A binder for this site must cover exposed aromatic rings, held mostly on flexible loops, while accommodating the charged groups and backbone atoms around them. The target is the archaeal signal recognition particle 19 kDa protein, and the binder is a helical miniprotein of 93 residues. All structures and binding effects here are computed estimates that only experiments could confirm.

Target sequence: MIPKSEGKVVVWPVYFDSRLPRSLGRKVPKSLAVENPRADEIAEVARELGLEPEIVRGKHYPSVWWEEYGGYVLVKKVAGKYQLLKLIAEKLVEKRRRSRE

Starting binder: SEDDEEEEEEYREIKKRHMSRLRKALARGASEEELLSLAIEAYREMLQLYKRYNPELAALEADDDSNLAEANVETVAKAQAKIPKKLWKKANQ

The two are predicted to dock like this:
Amino acid sequence: MIPKSEGKVVVWPVYFDSRLPRSLGRKVPKSLAVENPRADEIAEVARELGLEPEIVRGKHYPSVWWEEYGGYVLVKKVAGKYQLLKLIAEKLVEKRRRSRE
Amino acid sequence: SEDDEEEEEEYREIKKRHMSRLRKALARGASEEELLSLAIEAYREMLQLYKRYNPELAALEADDDSNLAEANVETVAKAQAKIPKKLWKKANQ
């Protein structure tokens, strides 16, 4: 009876893609974005934040339908969507920066 | 699931068709108006595909993600037209 998406937030990799303008789906400032984010990376970050992620593969964001991000991630709705996106973005940027350094 | 496989198969068919249309239009030097029209058609079809296979999620996202709203199709298509062609070429690979 309860939809499996109830109590969840859909987090698309495009939300964090520094290559794209906001009009195509980026939802965080470029300073909190990375090039070509992957659904698997986002799920890893969400897990570390305790957000109980679930990857849903084979999904394509319509405004950039040609991009292959690996799906999207459902996370537990423990705060407003933008607040969750900031938390994920900050950790994603930190992980990418450490990998380069 | 079988529904996920059907969605992915339909996505690939739509993508192949629109990439072919875009490539041919670019090769013959199509106008900006024609390229925009092709972008609108592709984006609308992909949005409808998403809504058809994901109706509950699409409903939940309607107020949270303006790029998934039908009213914004033309604005999104104009932004697509400004993307560097190299991103389009990678999607063709």
């Amino acid at each position: 009876m309860i939809p499996k998406s109830e109590g969840k937030v859909v987090v698309w990799p495009v939300y964090f893609d520094s290559r794209l303008p906001r009009s195509l789906g980026r939802k965080v400032p470029k300073s909190l974005a990375v090039e070509n984010p992957r659904a698997d990376e986002i799920a890893e970050v969400a897990r570390e934040l305790g957000l109980e992620p679930e990857i849903v593969r084979g999904k394509h964001y319509p405004s950039v339908w040609w991009e292959e991000y690996g799906g999207y991630v459902l996370v537990k709705k423990v705060a407003g969507k933008y607040q969750l996106l900031k938390l994920i973005a900050e950790k994603l940027v930190e992980k990418r920066r450490r990998s380069r350094e | 699931s079988e529904d996920d496989e059907e969605e992915e198969e339909e996505y690939r068919e739509i993508k192949k068709r629109h990439m072919s249309r875009l490539r041919k239009a670019l090769a013959r030097g199509a106008s900006e108006e024609e390229l925009l029209s092709l972008a609108i058609e592709a984006y609308r079809e992909m949005l409808q595909l998403y809504k058809r296979y994901n109706p509950e999620l699409a409903a939940l996202e309607a107020d949270d993600d303006s790029n998934l709203a039908e009213a914004n199709v033309e604005t999104v298509a104009k932004a697509q037209a400004k993307i560097p062609k190299k991103l389009w070429k990678k999607a063709n690979q």

Each round mutates the template, the best design so far, and is compared with it. Mutations always belong to the binder.

## Round 1: Two glutamates

If you try E56A with E61A, what would you anticipate? A large decline in predicted binding. Binder Glu56 only grazes target Pro3, while binder Glu61 hydrogen-bonds to target Trp12. With both trimmed to alanine, the model cannot place the binder confidently, so there are no new contacts to explain the loss.

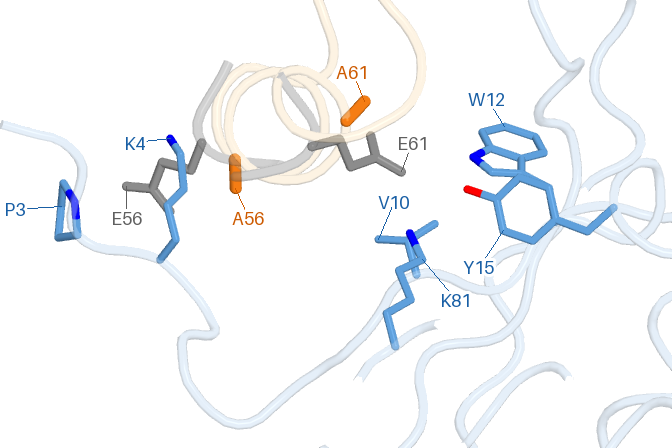
E56A and E61A near target Pro3 and Trp12, with old side chains in gray, new ones in orange and target residues in blue. Only one of the repeated predictions is pictured each time, with dashes for its possible hydrogen bonds; some don't hold up in repeat predictions, and the text doesn't count them.

## Round 2: Larger hydrophobes

Is it fair to say that L47W with A91M outperforms the template? No, predicted binding is on par. Binder position 47 still rests on target Pro62, and position 91 on target Trp66. The extra bulk finds no new partners, and the template stays.

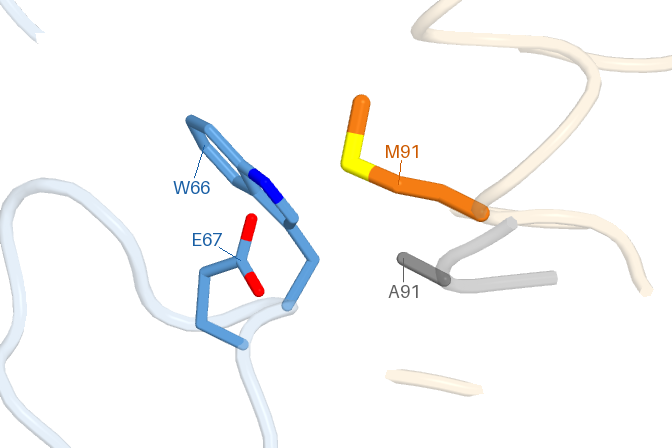
A91M near target Trp66 and Glu67.

## Round 3: Helix 1 and a loop

Is there any benefit from Y11H with L68N? Yes, a predicted benefit, and both mutations enter the template. Histidine keeps the tyrosine's contact with target His60 and its hydrogen bond to the Trp65 backbone, but no longer packs against Trp65. Asparagine gives up the leucine's packing on target Tyr61 and Pro62.

Nearby, binder Lys15 gains a hydrogen bond to the target's Trp66 backbone, and binder Glu8 settles against target Gly58. The smaller ring may let helix 1 sit better, though neither mutation can be credited alone.

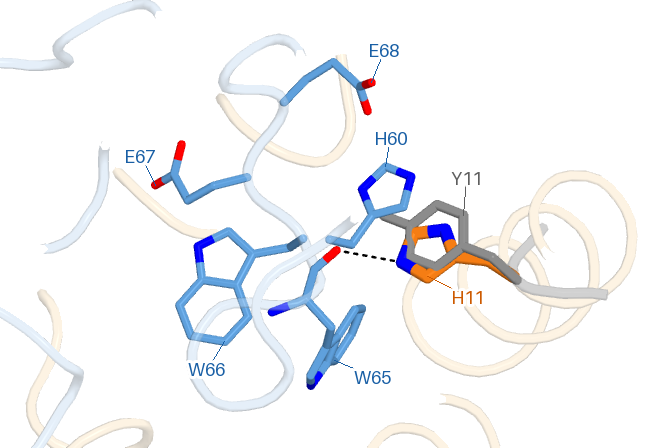
Y11H near target His60, Trp65 and Trp66.

## Round 4: An amide for a ring

After H11N with L22I, does the binder attach better? No, it is predicted to attach less well. Binder Asn11 still touches target His60 but misses the Trp65 backbone, perhaps because it is shorter than histidine. Binder Ile22 reaches target Trp65, where leucine had no steady contact, yet this apparently does not compensate.

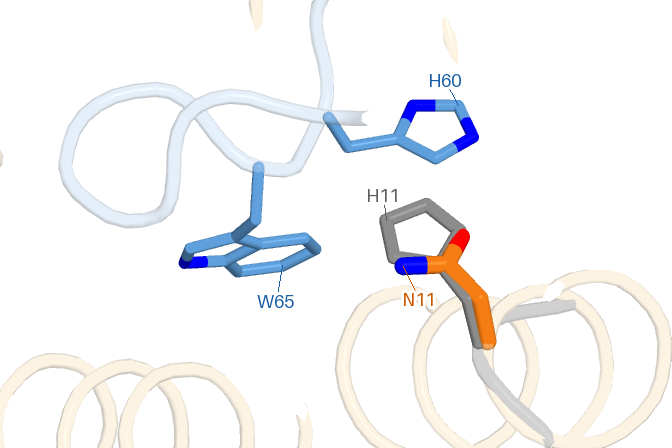
H11N near target His60 and Trp65.

## Round 5: Two tyrosines

What happens to affinity when A42Y and Q80Y are introduced? Predicted affinity falls sharply. Binder position 42 trades packing on target Trp65 for a hydrogen bond to it. Position 80 keeps its contacts with target Trp66 and the Ser63 backbone, and adds Leu24. However, binder His11 and Lys15 both lose their hydrogen bonds to the target backbone, suggesting that the added bulk displaces helix 1.

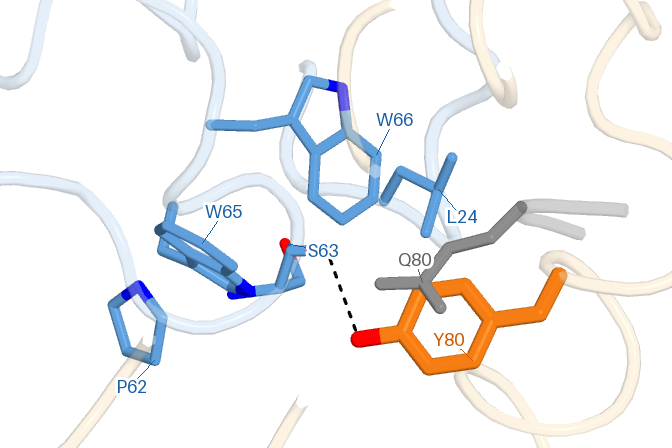
Q80Y near target Leu24, Ser63 and Trp66.

## Round 6: Aromatics on helix 1

What would you expect from E7F with H11Y? A steep decline in predicted binding. Phenylalanine cannot form the salt bridge that binder Glu7 makes with target Lys59, and tyrosine restores the larger ring beside target His60. No reliable bound structure emerges, so the cause remains open.

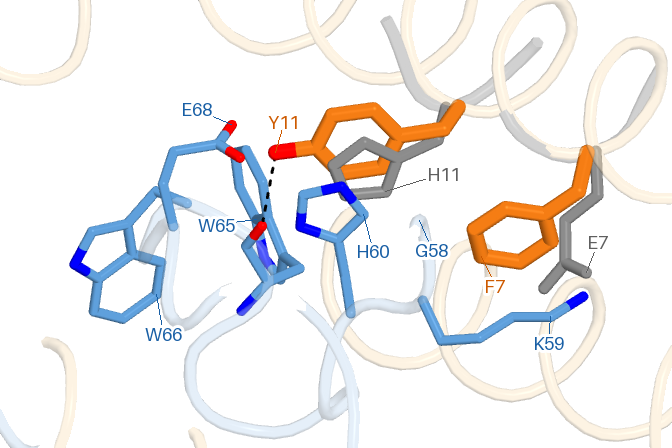
E7F and H11Y near target Lys59, His60 and Trp65.

## Round 7: Shorter side chains

Does D4G with Y43A outperform the template? No, it underperforms in the prediction. Glycine removes binder Asp4's salt bridge with target Lys59. Binder Tyr43 covers target Pro62 and Ser63, whereas alanine merely brushes Trp65. Either the lost charge pair or the lost packing could account for the decline.

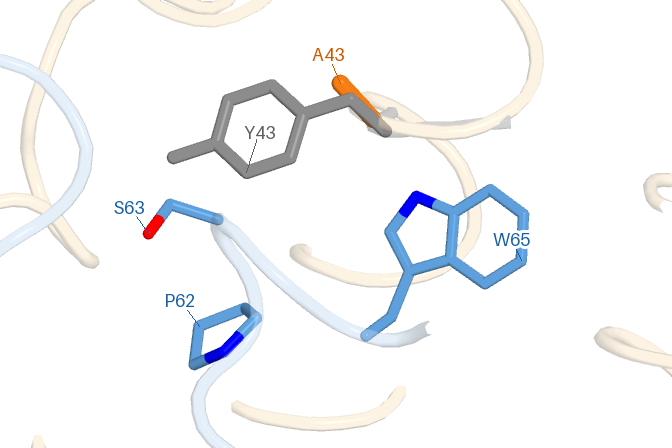
Y43A near target Pro62, Ser63 and Trp65.

## Round 8: A ring and a shorter acid

Does L47F with E61D bring any benefit? No benefit and no harm are predicted. Phenylalanine packs on target Pro62 as leucine does. The shorter aspartate loses the hydrogen bond to target Trp12, while binder Asp65 regains contact with target Tyr15. The Trp12 bond thus looks dispensable, and the template stands.

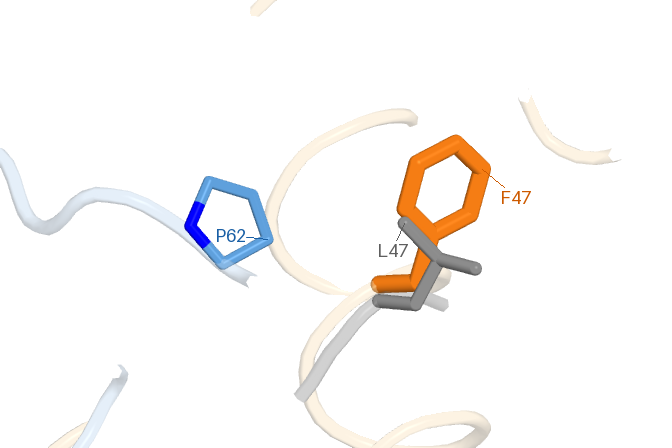
L47F beside target Pro62.

## Round 9: The periphery

With L22K and E56V, does the binder hold on better? No, its predicted hold is weaker. Binder position 22 has no steady target contact before or after, and valine loses only the glutamate's faint contact with target Ile2 and Pro3. Binder Glu8 also leaves target Gly58, but these small changes do not clearly explain the result.

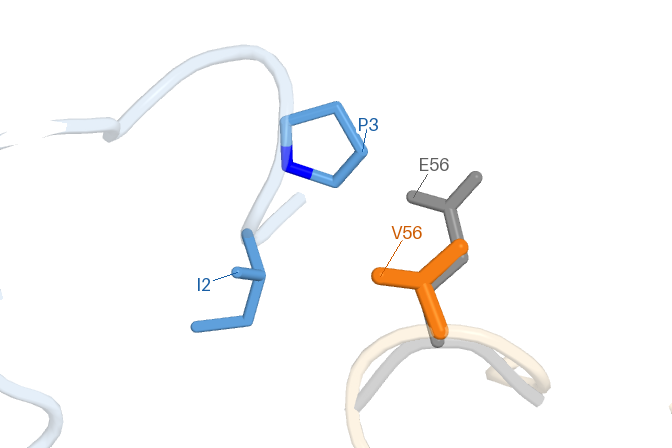
E56V near target Ile2 and Pro3.

## Round 10: Both ends of helix 1

How does affinity respond to E8T with L22F? Predicted affinity holds steady. Binder Glu8 packs on target Gly58 and hydrogen-bonds to His60, while threonine only skims Gly58. Binder Phe22 just reaches target Trp65. The bond from position 8 seems expendable, but the pair is not kept.

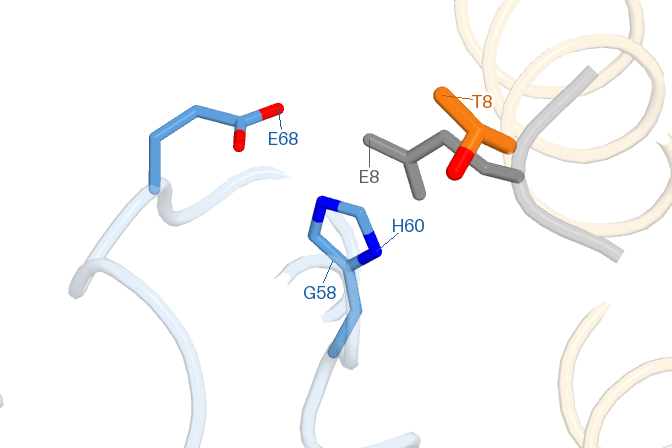
E8T near target Gly58 and His60.

## Round 11: Methionine and leucine

If you try Y43M with V76L, what follows? Essentially no change in predicted binding. Methionine covers target Pro62 and Ser63 as tyrosine does, and leucine takes over the valine's contact with Ser63. Binder position 43 apparently needs nonpolar bulk more than a ring. The template is unchanged.

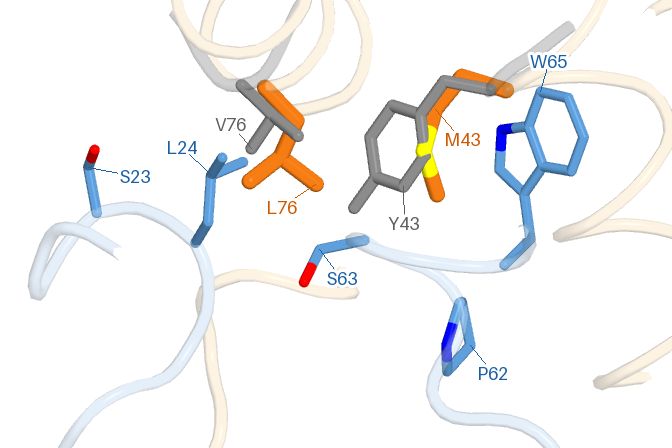
Y43M and V76L near target Pro62 and Ser63.

## Round 12: A charge and a ring

Would you say E7Q with Y50M beats the template? No, predicted performance is level. Glutamine turns the salt bridge with target Lys59 into a hydrogen bond, and methionine preserves the tyrosine's packing on target Trp12 and Pro62. Each substitute keeps its partners, which probably explains the tie.

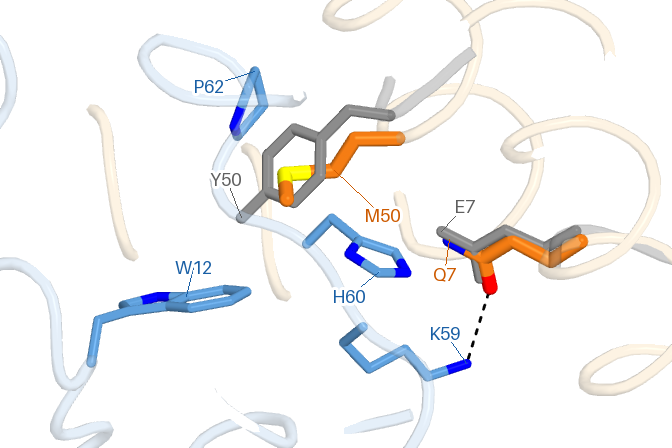
E7Q and Y50M near target Lys59, Trp12 and Pro62.

## Round 13: Beside the tryptophans

Is anything gained from K15I with W88Q? Nothing; the pair is a serious predicted liability. Binder Lys15 lays its carbon chain against target Trp65 and Trp66, while its amine bonds to the Trp66 backbone and pairs with Glu68. Isoleucine retains only the Trp65 packing. Glutamine also abandons binder Trp88's contacts with both tryptophans, so either mutation may contribute.

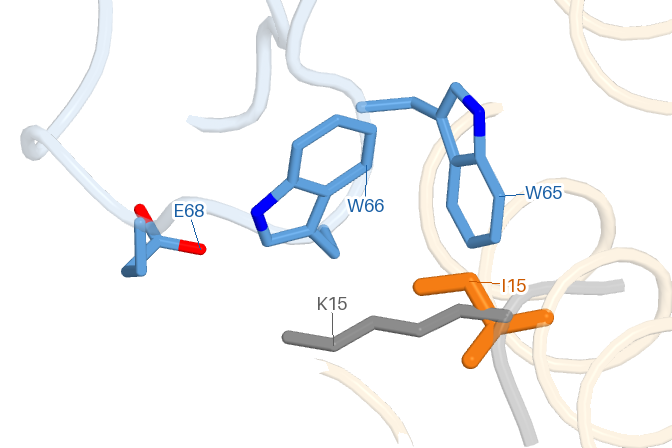
K15I near target Trp65, Trp66 and Glu68.

## Round 14: A branch and a charge

After A42V with V76D, does the binder attach better? No, it is predicted to attach far less well. Binder Val42 still packs on target Trp65, though it may crowd a spot that suits alanine. Binder Asp76 replaces packing on target Ser63 with glancing contacts to Ser23, Leu24 and Ser63, probably leaving its charge without a partner.

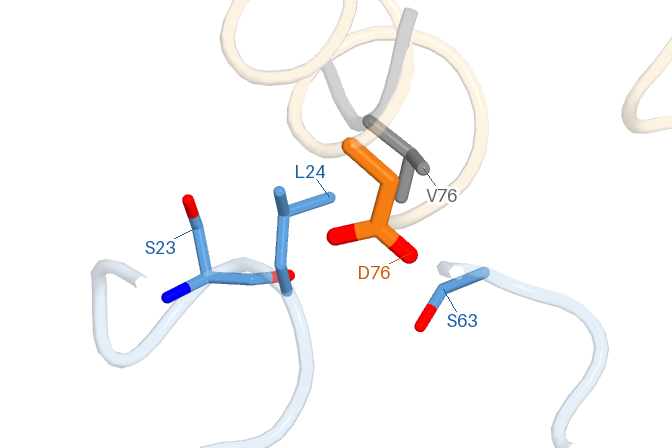
V76D near target Ser23, Leu24 and Ser63.

## Round 15: Two leucines

What happens to affinity with E61L and P84L? Predicted affinity rises, and both mutations join the template. Binder position 61 exchanges its hydrogen bond to target Trp12 for packing on Tyr61 and Pro62. Binder Leu84 reaches target Trp66, which proline did not steadily touch, although binder Trp88 loses its contacts. Binder Asp65 also recovers its hold on target Tyr15. Better coverage of the rings plausibly explains the gain, whichever leucine matters more.

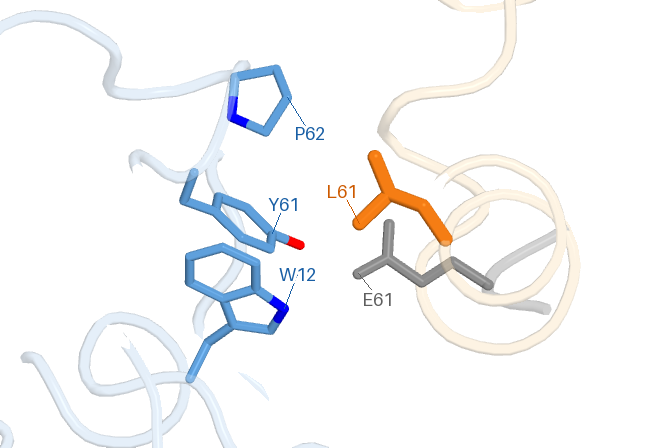
E61L near target Trp12, Tyr61 and Pro62.

## Round 16: Rings at positions 11 and 80

What would you anticipate from H11Y with Q80F? A large predicted decline. Tyrosine keeps the histidine's contacts with target His60 and the Trp65 backbone. Phenylalanine packs on target Trp65 and Trp66 but cannot make the glutamine's hydrogen bond to the Ser63 backbone. Since tyrosine at position 80 kept that bond and also accompanied a large loss, ring bulk may be the shared problem.

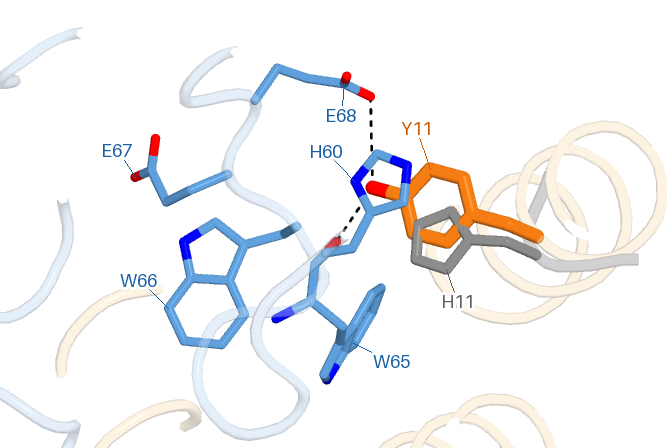
H11Y near target His60 and Trp65.

## Round 17: Moving a lysine

Does K15T with Y43K outperform the template? No, its predicted binding is far poorer. Threonine, like isoleucine earlier, keeps only the packing on target Trp65 and forfeits the Trp66 and Glu68 contacts. Binder Lys43 hardly reaches target Pro62 or Trp65, where tyrosine covered Pro62 and Ser63. Binder Asp65 also loses target Tyr15 and Lys27, so the damage appears to spread.

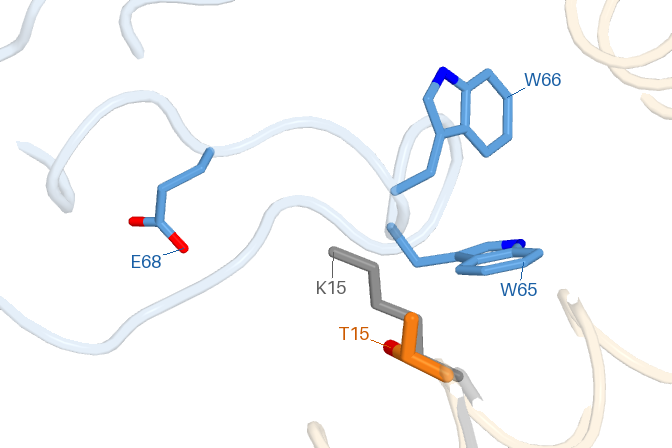
K15T near target Trp65, Trp66 and Glu68.

## The resulting design

The best design comes from round 15 and carries Y11H, E61L, L68N and P84L. It is predicted to bind far better than the starting binder, with a confidently modelled interface.

Final binder: SEDDEEEEEEHREIKKRHMSRLRKALARGASEEELLSLAIEAYREMLQLYKRYNPELAALLADDDSNNAEANVETVAKAQAKILKKLWKKANQ

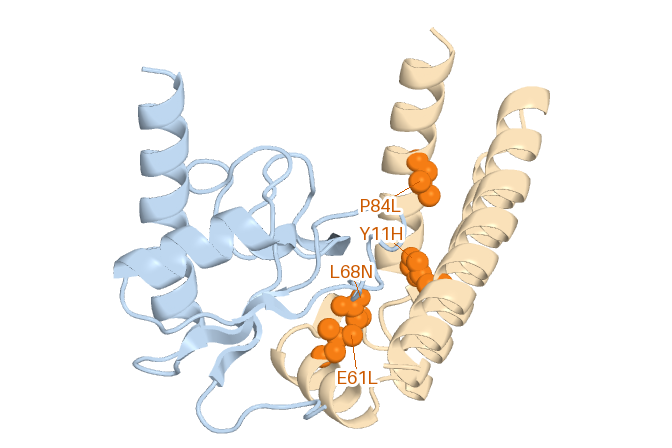
The final complex, with the target in pale blue, the binder in pale orange and side chains that differ from the start as orange spheres.

## What this target wants

The predictions favor covering the target's loop from His60 to Trp66 with nonpolar groups while hydrogen-bonding to its backbone. On the binder, that means histidine at 11, lysine at 15 to reach target Glu68, and glutamine at 80. Leucines at 61 and 84 cover target Tyr61, Pro62 and Trp66. Around target Pro62 and Ser63, binder positions 43, 47, 50 and 76 accept more than one largely hydrophobic side chain.

At the rim, the favored design sets binder Asp4 and Glu7 against target Lys59, with glutamine tolerated at 7. Binder Asp64 and Asp65 pair with target Lys81 and Lys27, and binder Asn68 now bonds to target Tyr61 and the Ser63 backbone.

The predictions argue against enlarging binder Ala42, placing rings at 80, replacing Lys15, shrinking position 43, or putting charge at 43 or 76. Because every round pairs two mutations, each of these preferences remains an inference.